Shaping a minibinder against an FRG domain

A histidine stands out on a loop at the edge of this site, beside a stretch of leucines and prolines with acidic residues around its rim. The target is an FRG domain-containing protein from Vibrionaceae, and the binder has 63 residues and three helices. Everything here, structures and outcomes alike, comes from computation rather than experiment.

The target sequence: MTKEIIVKNIPDYLSEILNLVNEWDLGHGDIWFRGVCSEKMNLLPGVKWRNIDIGNEESLISSFLIHSKSLSEDNTQCPWQLYSLMQHYGLPTRLLDWSKSPLVAAYFALEADNEEDRIVWVMDPFSLNELSTDYRGVFVPYIDLNEEVNIDCYLPRILRKDNNVNMQAFPIAIEPPYTNKRILAQQGCFTVHGSKDESIDVQFDRHSCDKITKIKFCKDSIGELRKDLNSLGVTVSSIYQDLNSLSKQLVEHHKFT

The starting binder: MRRFPPSPEEKARGLESFWRLFWGGADPEVAREALDILSALFDGEISQEEFAERLRELIRRNR

This is the structural model for those sequences.
Amino acid sequence: MTKEIIVKNIPDYLSEILNLVNEWDLGHGDIWFRGVCSEKMNLLPGVKWRNIDIGNEESLISSFLIHSKSLSEDNTQCPWQLYSLMQHYGLPTRLLDWSKSPLVAAYFALEADNEEDRIVWVMDPFSLNELSTDYRGVFVPYIDLNEEVNIDCYLPRILRKDNNVNMQAFPIAIEPPYTNKRILAQQGCFTVHGSKDESIDVQFDRHSCDKITKIKFCKDSIGELRKDLNSLGVTVSSIYQDLNSLSKQLVEHHKFT
Amino acid sequence: MRRFPPSPEEKARGLESFWRLFWGGADPEVAREALDILSALFDGEISQEEFAERLRELIRRNR
């Protein structure tokens, strides 16, 4: 079963992450995090846990493509950037968001006000790709120099150039190339699921690979963990960087809720 | 065992990873002090136990 680490404050959380980076022999910026507000939330993307079939996914993509050209001045040319944009706007996709920032992941785990233990998943993305493809590397779309793995097969058919290849079975870790002028946009990294419905943690367990870990925040510690994040400057405004986030922060300070 | 000190590139990625998106409502002095503590750890100047203790103190001062 997946290793679990329990922490009660942010300093101990960061110390455990430093331990994992050392144990897994990774660079400090090479480890990925995903915060969730419940133990019930599996490492499955939106279309998988919603049971959205291929036809319904293609319909959603078609509608998005038609409407996005009328709403956006910045027309993305890379199919991977377009697919990730759909995820950003909340459409169900086979993408699952990860962060390279442990503090961002902790914020997302603590954000909801439900009364459950919180989880930050910590993953070695190089090990994921090795398990899925035998290639130990994180893929960067558009700069496809790896002849052994064709990641375009993970794209929805409507976004592919070549529809003669079948979708691969297992998820891979991908970093989209960033070409925009937007320092305000948080550039995420993601995994993309293939045809199988297996969650990422179950895949690691099936291979007896220990390069994934759950860090648990007990529900009784949520209050102190939130105060720690705020004291470090991790706030709604710093995470979202928009006027709505600023308005929410100002209301909280002035108690107009 | 994790090697110290990290390369300049490894250090920069680590600092960015831990303190990314730090700004918005934070005191700039808190952000700077937090980065200094992490940098001292990466340079081998303090232990991981001292890293955690200095971070606790920073948090305590800014409650």
């Amino acid at each position: 079963m997946t290793k679990e680490i329990i922490v009660k404050n942010i300093p101990d959380y960061l110390s455990e992450i430093l331990n994992l980076v050392n144990e897994w022999d990774l660079g400090h910026g090479d480890i990925w995090f995903r915060g969730v507000c419940s133990e019930k939330m599996n490492l499955l993307p939106g279309v998988k846990w919603r049971n959205i079939d291929i036809g319904n996914e293609e319909s959603l993509i078609s509608s998005f493509l038609i409407h996005s050209k009328s709403l956006s001045e910045d027309n993305t040319q890379c199919p991977w950037q377009l697919y990730s944009l759909m995820q950003h706007y909340g459409l169900p996709t086979r993408l699952l968001d990860w962060s390279k920032s442990p503090l961002v992941a902790a914020y997302f785990a603590l954000e909801a006000d439900n009364e459950e233990d919180r989880i930050v998943w910590v993953m070695d993305p190089f090990s994921l790709n090795e398990l899925s493809t035998d290639y130990r590397g994180v893929f960067v779309p558009y700069i496809d120099l790896n002849e052994e793995v064709n990641i375009d097969c993970y794209l929805p058919r409507i976004l592919r150039k070549d529809n003669n290849v079948n979708m691969q079975a297992f998820p891979i870790a991908i970093e989209p190339p960033y070409t925009n002028k937007r320092i305000l946009a948080q550039q995420g990294c993601f995994t993309v699921h293939g045809s199988k419905d297996e969650s990422i943690d179950v895949q690691f367990d099936r291979h007896s690979c220990d390069k994934i870990t759950k860090i648990k925040f007990c529900k009784d510690s949520i209050g102190e963990l939130r105060k720690d994040l705020n004291s470090l400057g991790v706030t709604v405004s710093s995470i979202y960087q928009d006027l709505n986030s600023l308005s929410k922060q100002l209301v909280e300070h002035h108690k107009f809720t | 065992m994790r090697r110290f000190p990290p390369s300049p590139e490894e250090k920069a990625r680590g600092l960015e990873s831990f303190w990314r998106l730090f700004w918005g409502g934070a005191d700039p002095e808190v952000a700077r002090e937090a980065l200094d503590i992490l940098s001292a750890l990466f340079d081998g100047e303090i232990s991981q136990e001292e890293f955690a203790e200095r971070l606790r103190e920073l948090i305590r001062r800014n409650r």

Each step alters the best design so far and is compared with it. The changes always name binder residues.

We begin with Glu10Ser + Gly25Tyr, which is predicted to be harmful. Both lie in the first helix. Glu10 only grazed target His28, and serine makes no lasting contact. Tyrosine finds target Ser101, Val104 and Ile239, where glycine held nothing. But the binder shifts, and its Phe18 leaves target Leu14, so the new contacts may come at the expense of established ones.

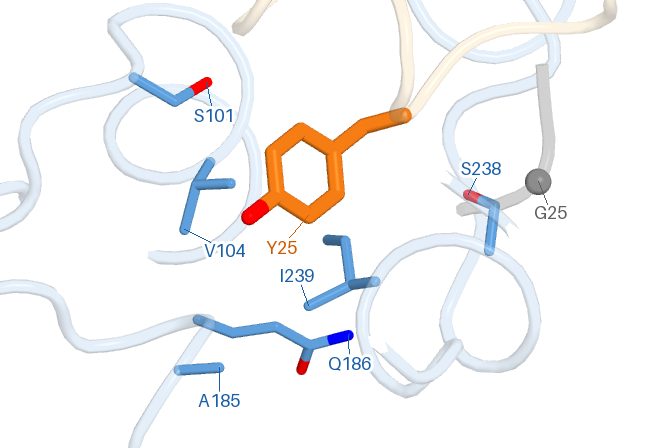
Gly25Tyr near target Ser101, Val104 and Ile239, with the old binder overlaid on the new pose, the old side chain gray, the new one orange and target residues blue. In every panel, a dashed line is a polar contact in that particular model; the description keeps to bonds found in a majority of the models.

Arg3Leu + Arg13His + Leu41Phe gives a poorer predicted binder. Shorter and largely neutral, histidine loses the salt bridge from the first helix to target Asp30, a plausible cost. Position 41 still meets target Leu18, position 3 remains marginal, and the binder adopts a different pose.

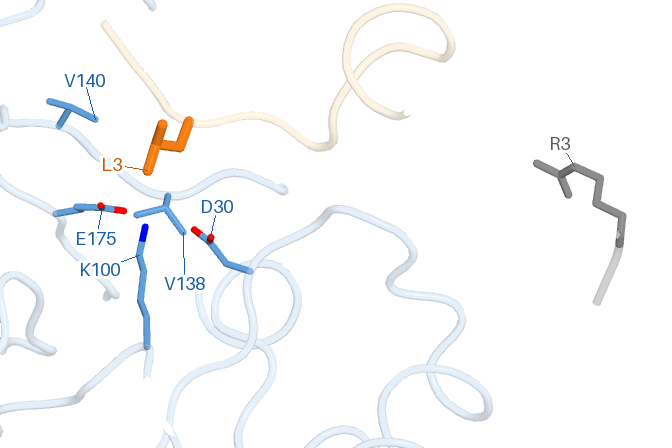
Arg3Leu with target Asp30, Lys100 and Val138, the old binder overlaid on the new pose.

With Gly25Thr + Ala26Trp, the modelled interface deteriorates sharply. These small residues, where the first helix ends, had little contact beyond Ala26 brushing target Gly233. The variant cannot be placed reliably; perhaps this turn has no room for bulk.

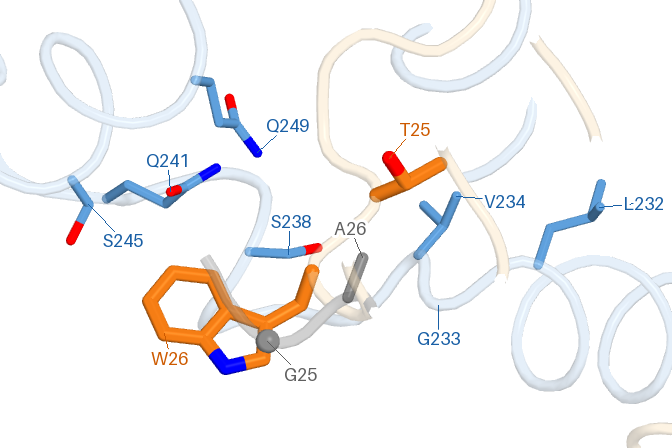
Ala26Trp and Gly25Thr near target Leu232, Gly233 and Val234.

The predicted effect of Val30Trp + Ile59Leu is strongly negative. Val30 in the second helix and Ile59 in the third both rested on target Leu232, with Ile59 also reaching Pro11, Asp228 and Ser231. No trustworthy pose emerges. Crowding by tryptophan and the altered branching of leucine are both possible causes.

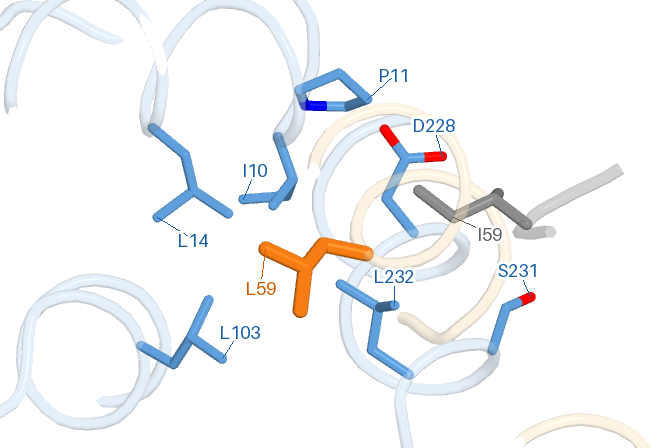
Ile59Leu among target Pro11, Asp228, Ser231 and Leu232, the variant overlaid on the earlier pose.

Leu21Phe + Phe22Leu is predicted to be helpful. The exchange moves an aromatic ring one place along the first helix. Phe21 keeps target Val104 and extends to Ser238 and Ile239, while Leu22 keeps Leu232 but lets go of Gly233. The ring seems to find more nonpolar surface in its new place. Both changes are carried forward.

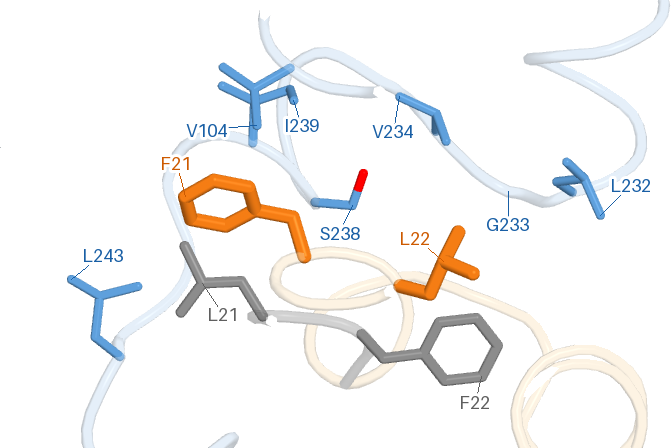
Leu21Phe and Phe22Leu beside target Val104, Leu232, Ser238 and Ile239.

Gly14Ala + Gln48Leu is far inferior by the score. Gln48, in the third helix, lay against target Leu18 and hydrogen-bonded to Asn19 and the backbone of Ser15. Leucine cannot make those bonds, and here it loses contact altogether. Position 14 stops grazing target His28 and Gly29, and the pose shifts.

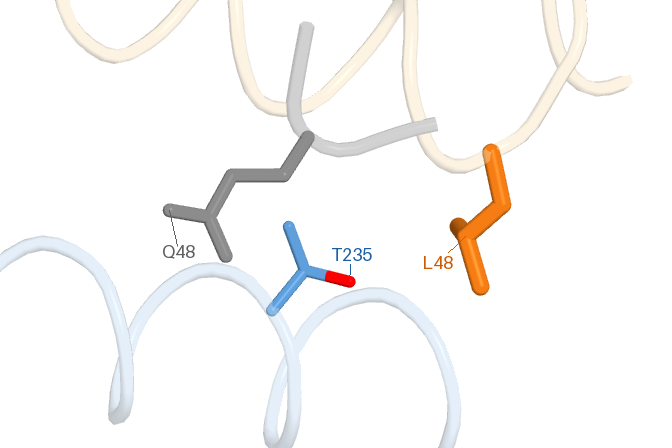
Gln48Leu with target Thr235, the old binder overlaid on the new pose.

With Pro6Leu + Phe18Trp + Gly24Pro, the modelled interface improves. In the first helix, Trp18 retains phenylalanine's contacts with target Leu14, Leu18 and Pro102 and adds Ile17 and His28. It also hydrogen-bonds to the His28 backbone, which a phenyl ring cannot do. Leu6, in the opening loop, reaches His28 too, while Pro24 hardly meets the target. As the pose adjusts, binder Arg13 regains its salt bridge and Leu58 meets target Leu232. Tryptophan is an appealing explanation, but the credit belongs to the set, and all three changes stay.

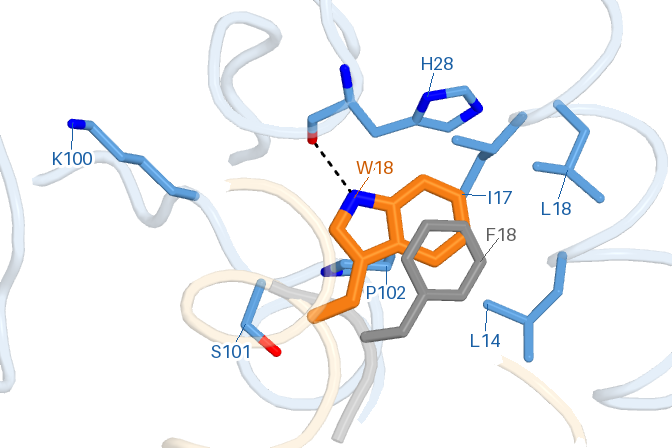
Phe18Trp among target Leu14, Ile17, Leu18, His28 and Pro102.

Leu6Phe + Asn62Ser makes a much poorer predicted binder. Near the end of the third helix, serine gives up asparagine's packing and backbone hydrogen bond with target Ser231. Phe6 still touches target His28, but binder Phe4 loses that residue and Trp18 loses its bond there, suggesting that the larger ring disturbs its neighbours.

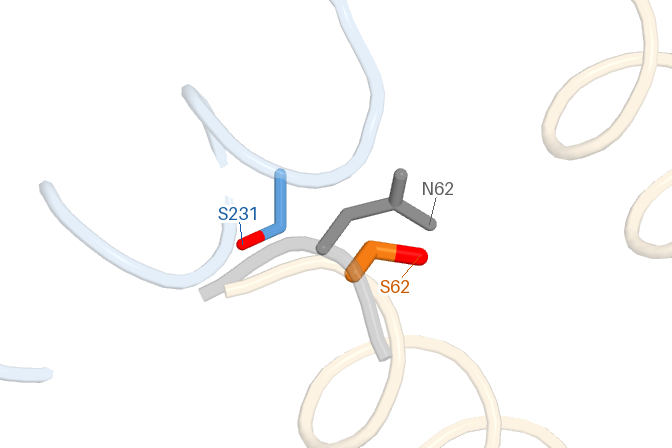
Asn62Ser beside target Ser231.

Arg56Lys + Asn62Gln is predicted to be harmless, with no clear gain, so it is not adopted. Lysine preserves the third helix's salt bridge to target Asp12 and its contact with Pro11. Glutamine still leans on target Ser231 without the backbone hydrogen bond, so that bond appears dispensable.

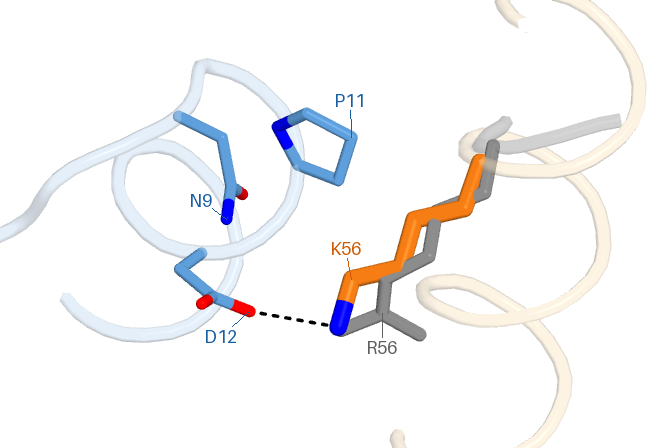
Arg56Lys beside target Pro11 and Asp12.

For Phe42Thr + Gln48Tyr, the predicted effect is heavily negative. The second helix loses the ring that lay against target His28, and a bulky ring replaces the amide that bonded to target Ser15 and Asn19. Either could matter, but no dependable pose remains to tell us.

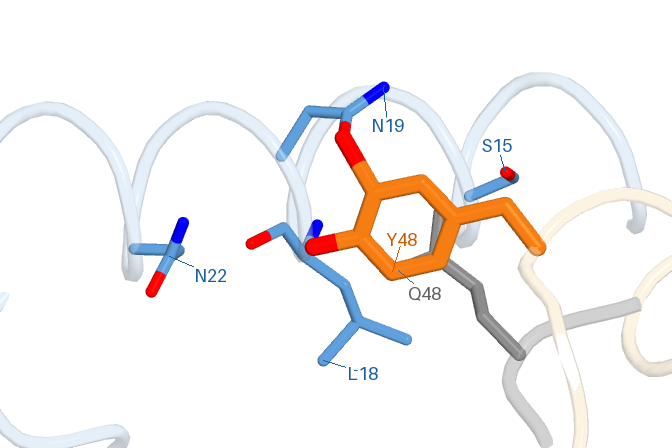
Gln48Tyr near target Ser15, Leu18 and Asn19.

Trp23Tyr + Gln48Leu + Arg56Lys is inferior by the score. Position 23, in the first helix, has no stable contact either way, and lysine keeps the salt bridge. Leu48 does touch target Leu18 this time, but the hydrogen bonds to Ser15 and Asn19 are gone, making it the likely culprit.

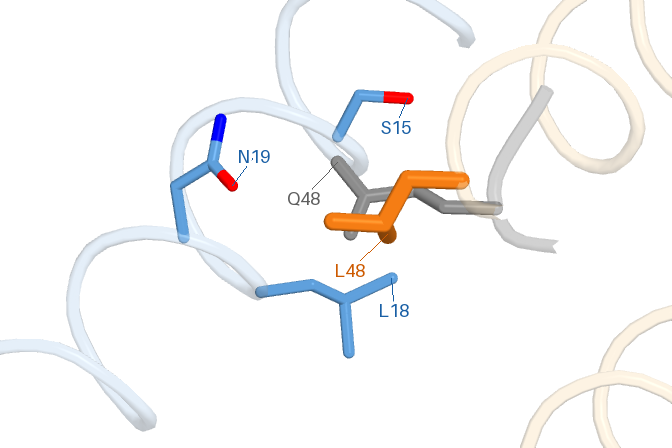
Gln48Leu beside target Ser15, Leu18 and Asn19.

Trp18Tyr + Gly25His + Ile59Arg is predicted to be very harmful. It shrinks the ring lodged between target Leu14 and His28, replaces the flexible glycine, and puts a charge where isoleucine met target Pro11 and Leu232. Without a credible pose, we cannot divide the blame.

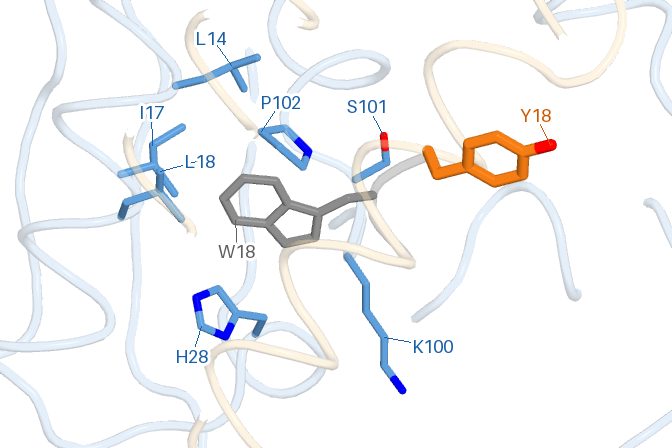
Trp18Tyr among target Leu14, His28 and Pro102, the variant overlaid on the earlier pose.

Under Ser17Tyr + Phe51Val, the modelled interface deteriorates badly. In the third helix, valine is apparently too short to replace phenylalanine against target Leu14 and Leu18. Where serine touched target Lys100, tyrosine bonds to its backbone and reaches His28 and Gly29. Yet the binder moves, and its Phe4 and Leu6 lose His28, possibly displaced by the new ring.

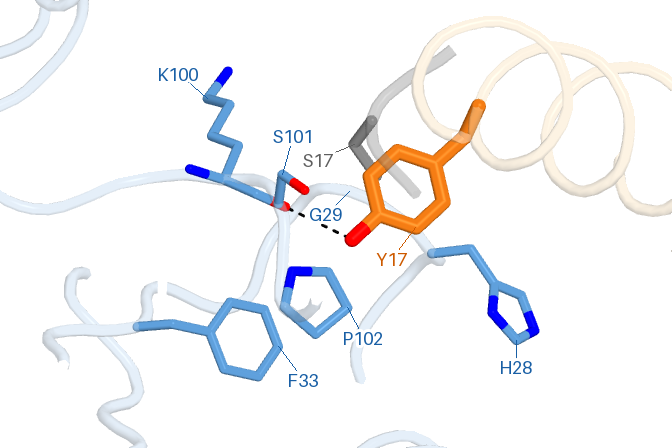
Ser17Tyr near target His28, Gly29 and Lys100.

Phe21Leu + Phe42Leu + Arg63Lys yields a far poorer predicted binder. Leu21 leaves target Val104 for Leu184 and Gln241, while Leu42 still touches His28. At the binder's tail, lysine loses arginine's salt bridges to target Glu224 and Asp228. Arginine's longer reach and broad charged group may be what spans those acids, though its role is not isolated.

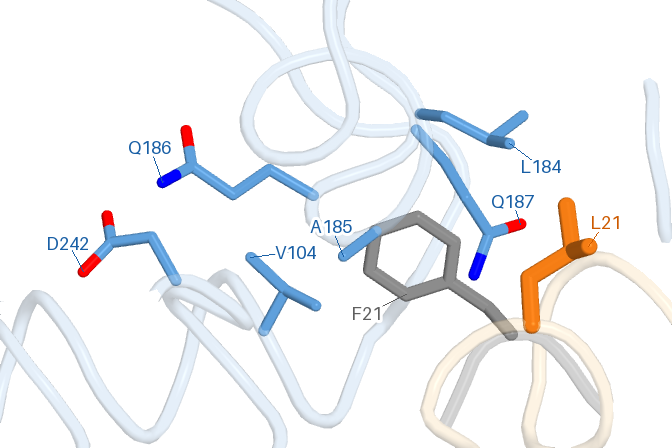
Phe21Leu near target Val104, Leu184 and Ala185.

The predicted effect of Trp23Tyr + Arg56Lys is neutral, and the best design so far stands. Tyr23 stays clear of the target, and Lys56 holds target Pro11 and Asp12. We saw this same pair lose ground when Gln48Leu accompanied it, so that earlier loss points to replacing the glutamine.

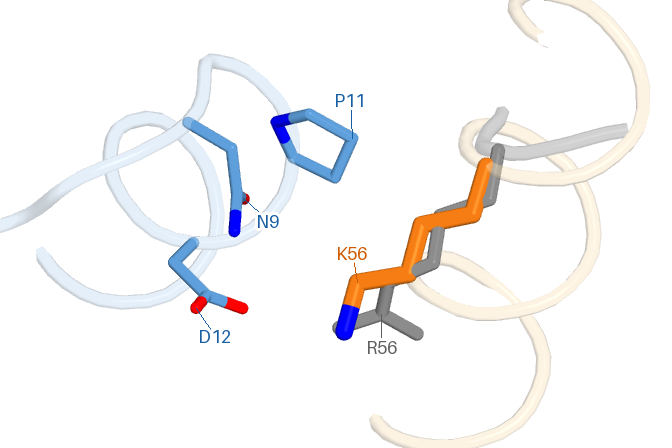
Arg56Lys with target Asn9, Pro11 and Asp12.

Leu41Phe + Ala52Gly + Ile59Met is greatly inferior by the score. Phe41 keeps target Leu18, position 52 remains peripheral, and methionine retains isoleucine's partners while adding target Ile10. These contacts do little to explain the loss. Glycine may loosen the third helix, and elsewhere binder Trp18 and Trp19 slip from target His28 and Leu14 respectively.

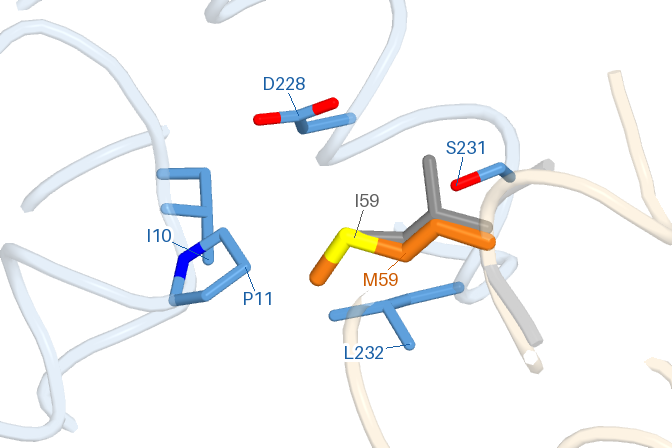
Ile59Met among target Ile10, Pro11, Asp228, Ser231 and Leu232.

The best design overall therefore carries Pro6Leu + Phe18Trp + Leu21Phe + Phe22Leu + Gly24Pro. It is a far better predicted binder than the start, and its interface is modelled with confidence.

The final binder: MRRFPLSPEEKARGLESWWRFLWPGADPEVAREALDILSALFDGEISQEEFAERLRELIRRNR

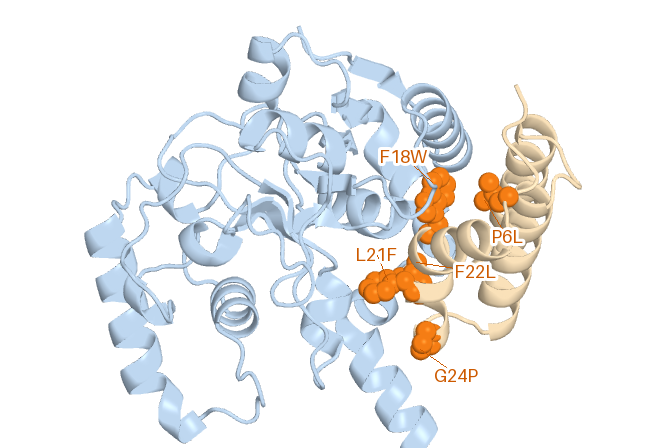
The final complex, with the target pale blue, the binder pale orange and side chains that differ from the start as orange spheres.

So what does this target want? The predictions favor a fitted nonpolar core: binder Trp18 between target Leu14, Leu18, His28 and Pro102, Phe51 against the same leucines, Phe21 on Val104, the smaller Leu22 on Leu103 and Val234, and Ile59 between Pro11 and Leu232. Binder Phe4, Leu6 and Phe42 gather around target His28.

Around that core, they favor polar partners. The clearest case is binder Gln48, with its hydrogen bonds to target Ser15 and Asn19. Binder Arg13 faces target Asp30, and Arg63 faces Glu224 and Asp228. Either arginine or lysine serves at position 56, opposite target Asp12, and either asparagine or glutamine at 62, against target Ser231.

The predictions argue against leucine at 48 and, less certainly because the changes came in groups, against replacing Gly25 or Ile59, shrinking Phe51, or adding bulk at 17, 26, 30 and 41. A larger side chain looks worthwhile here only when the surrounding contacts survive it.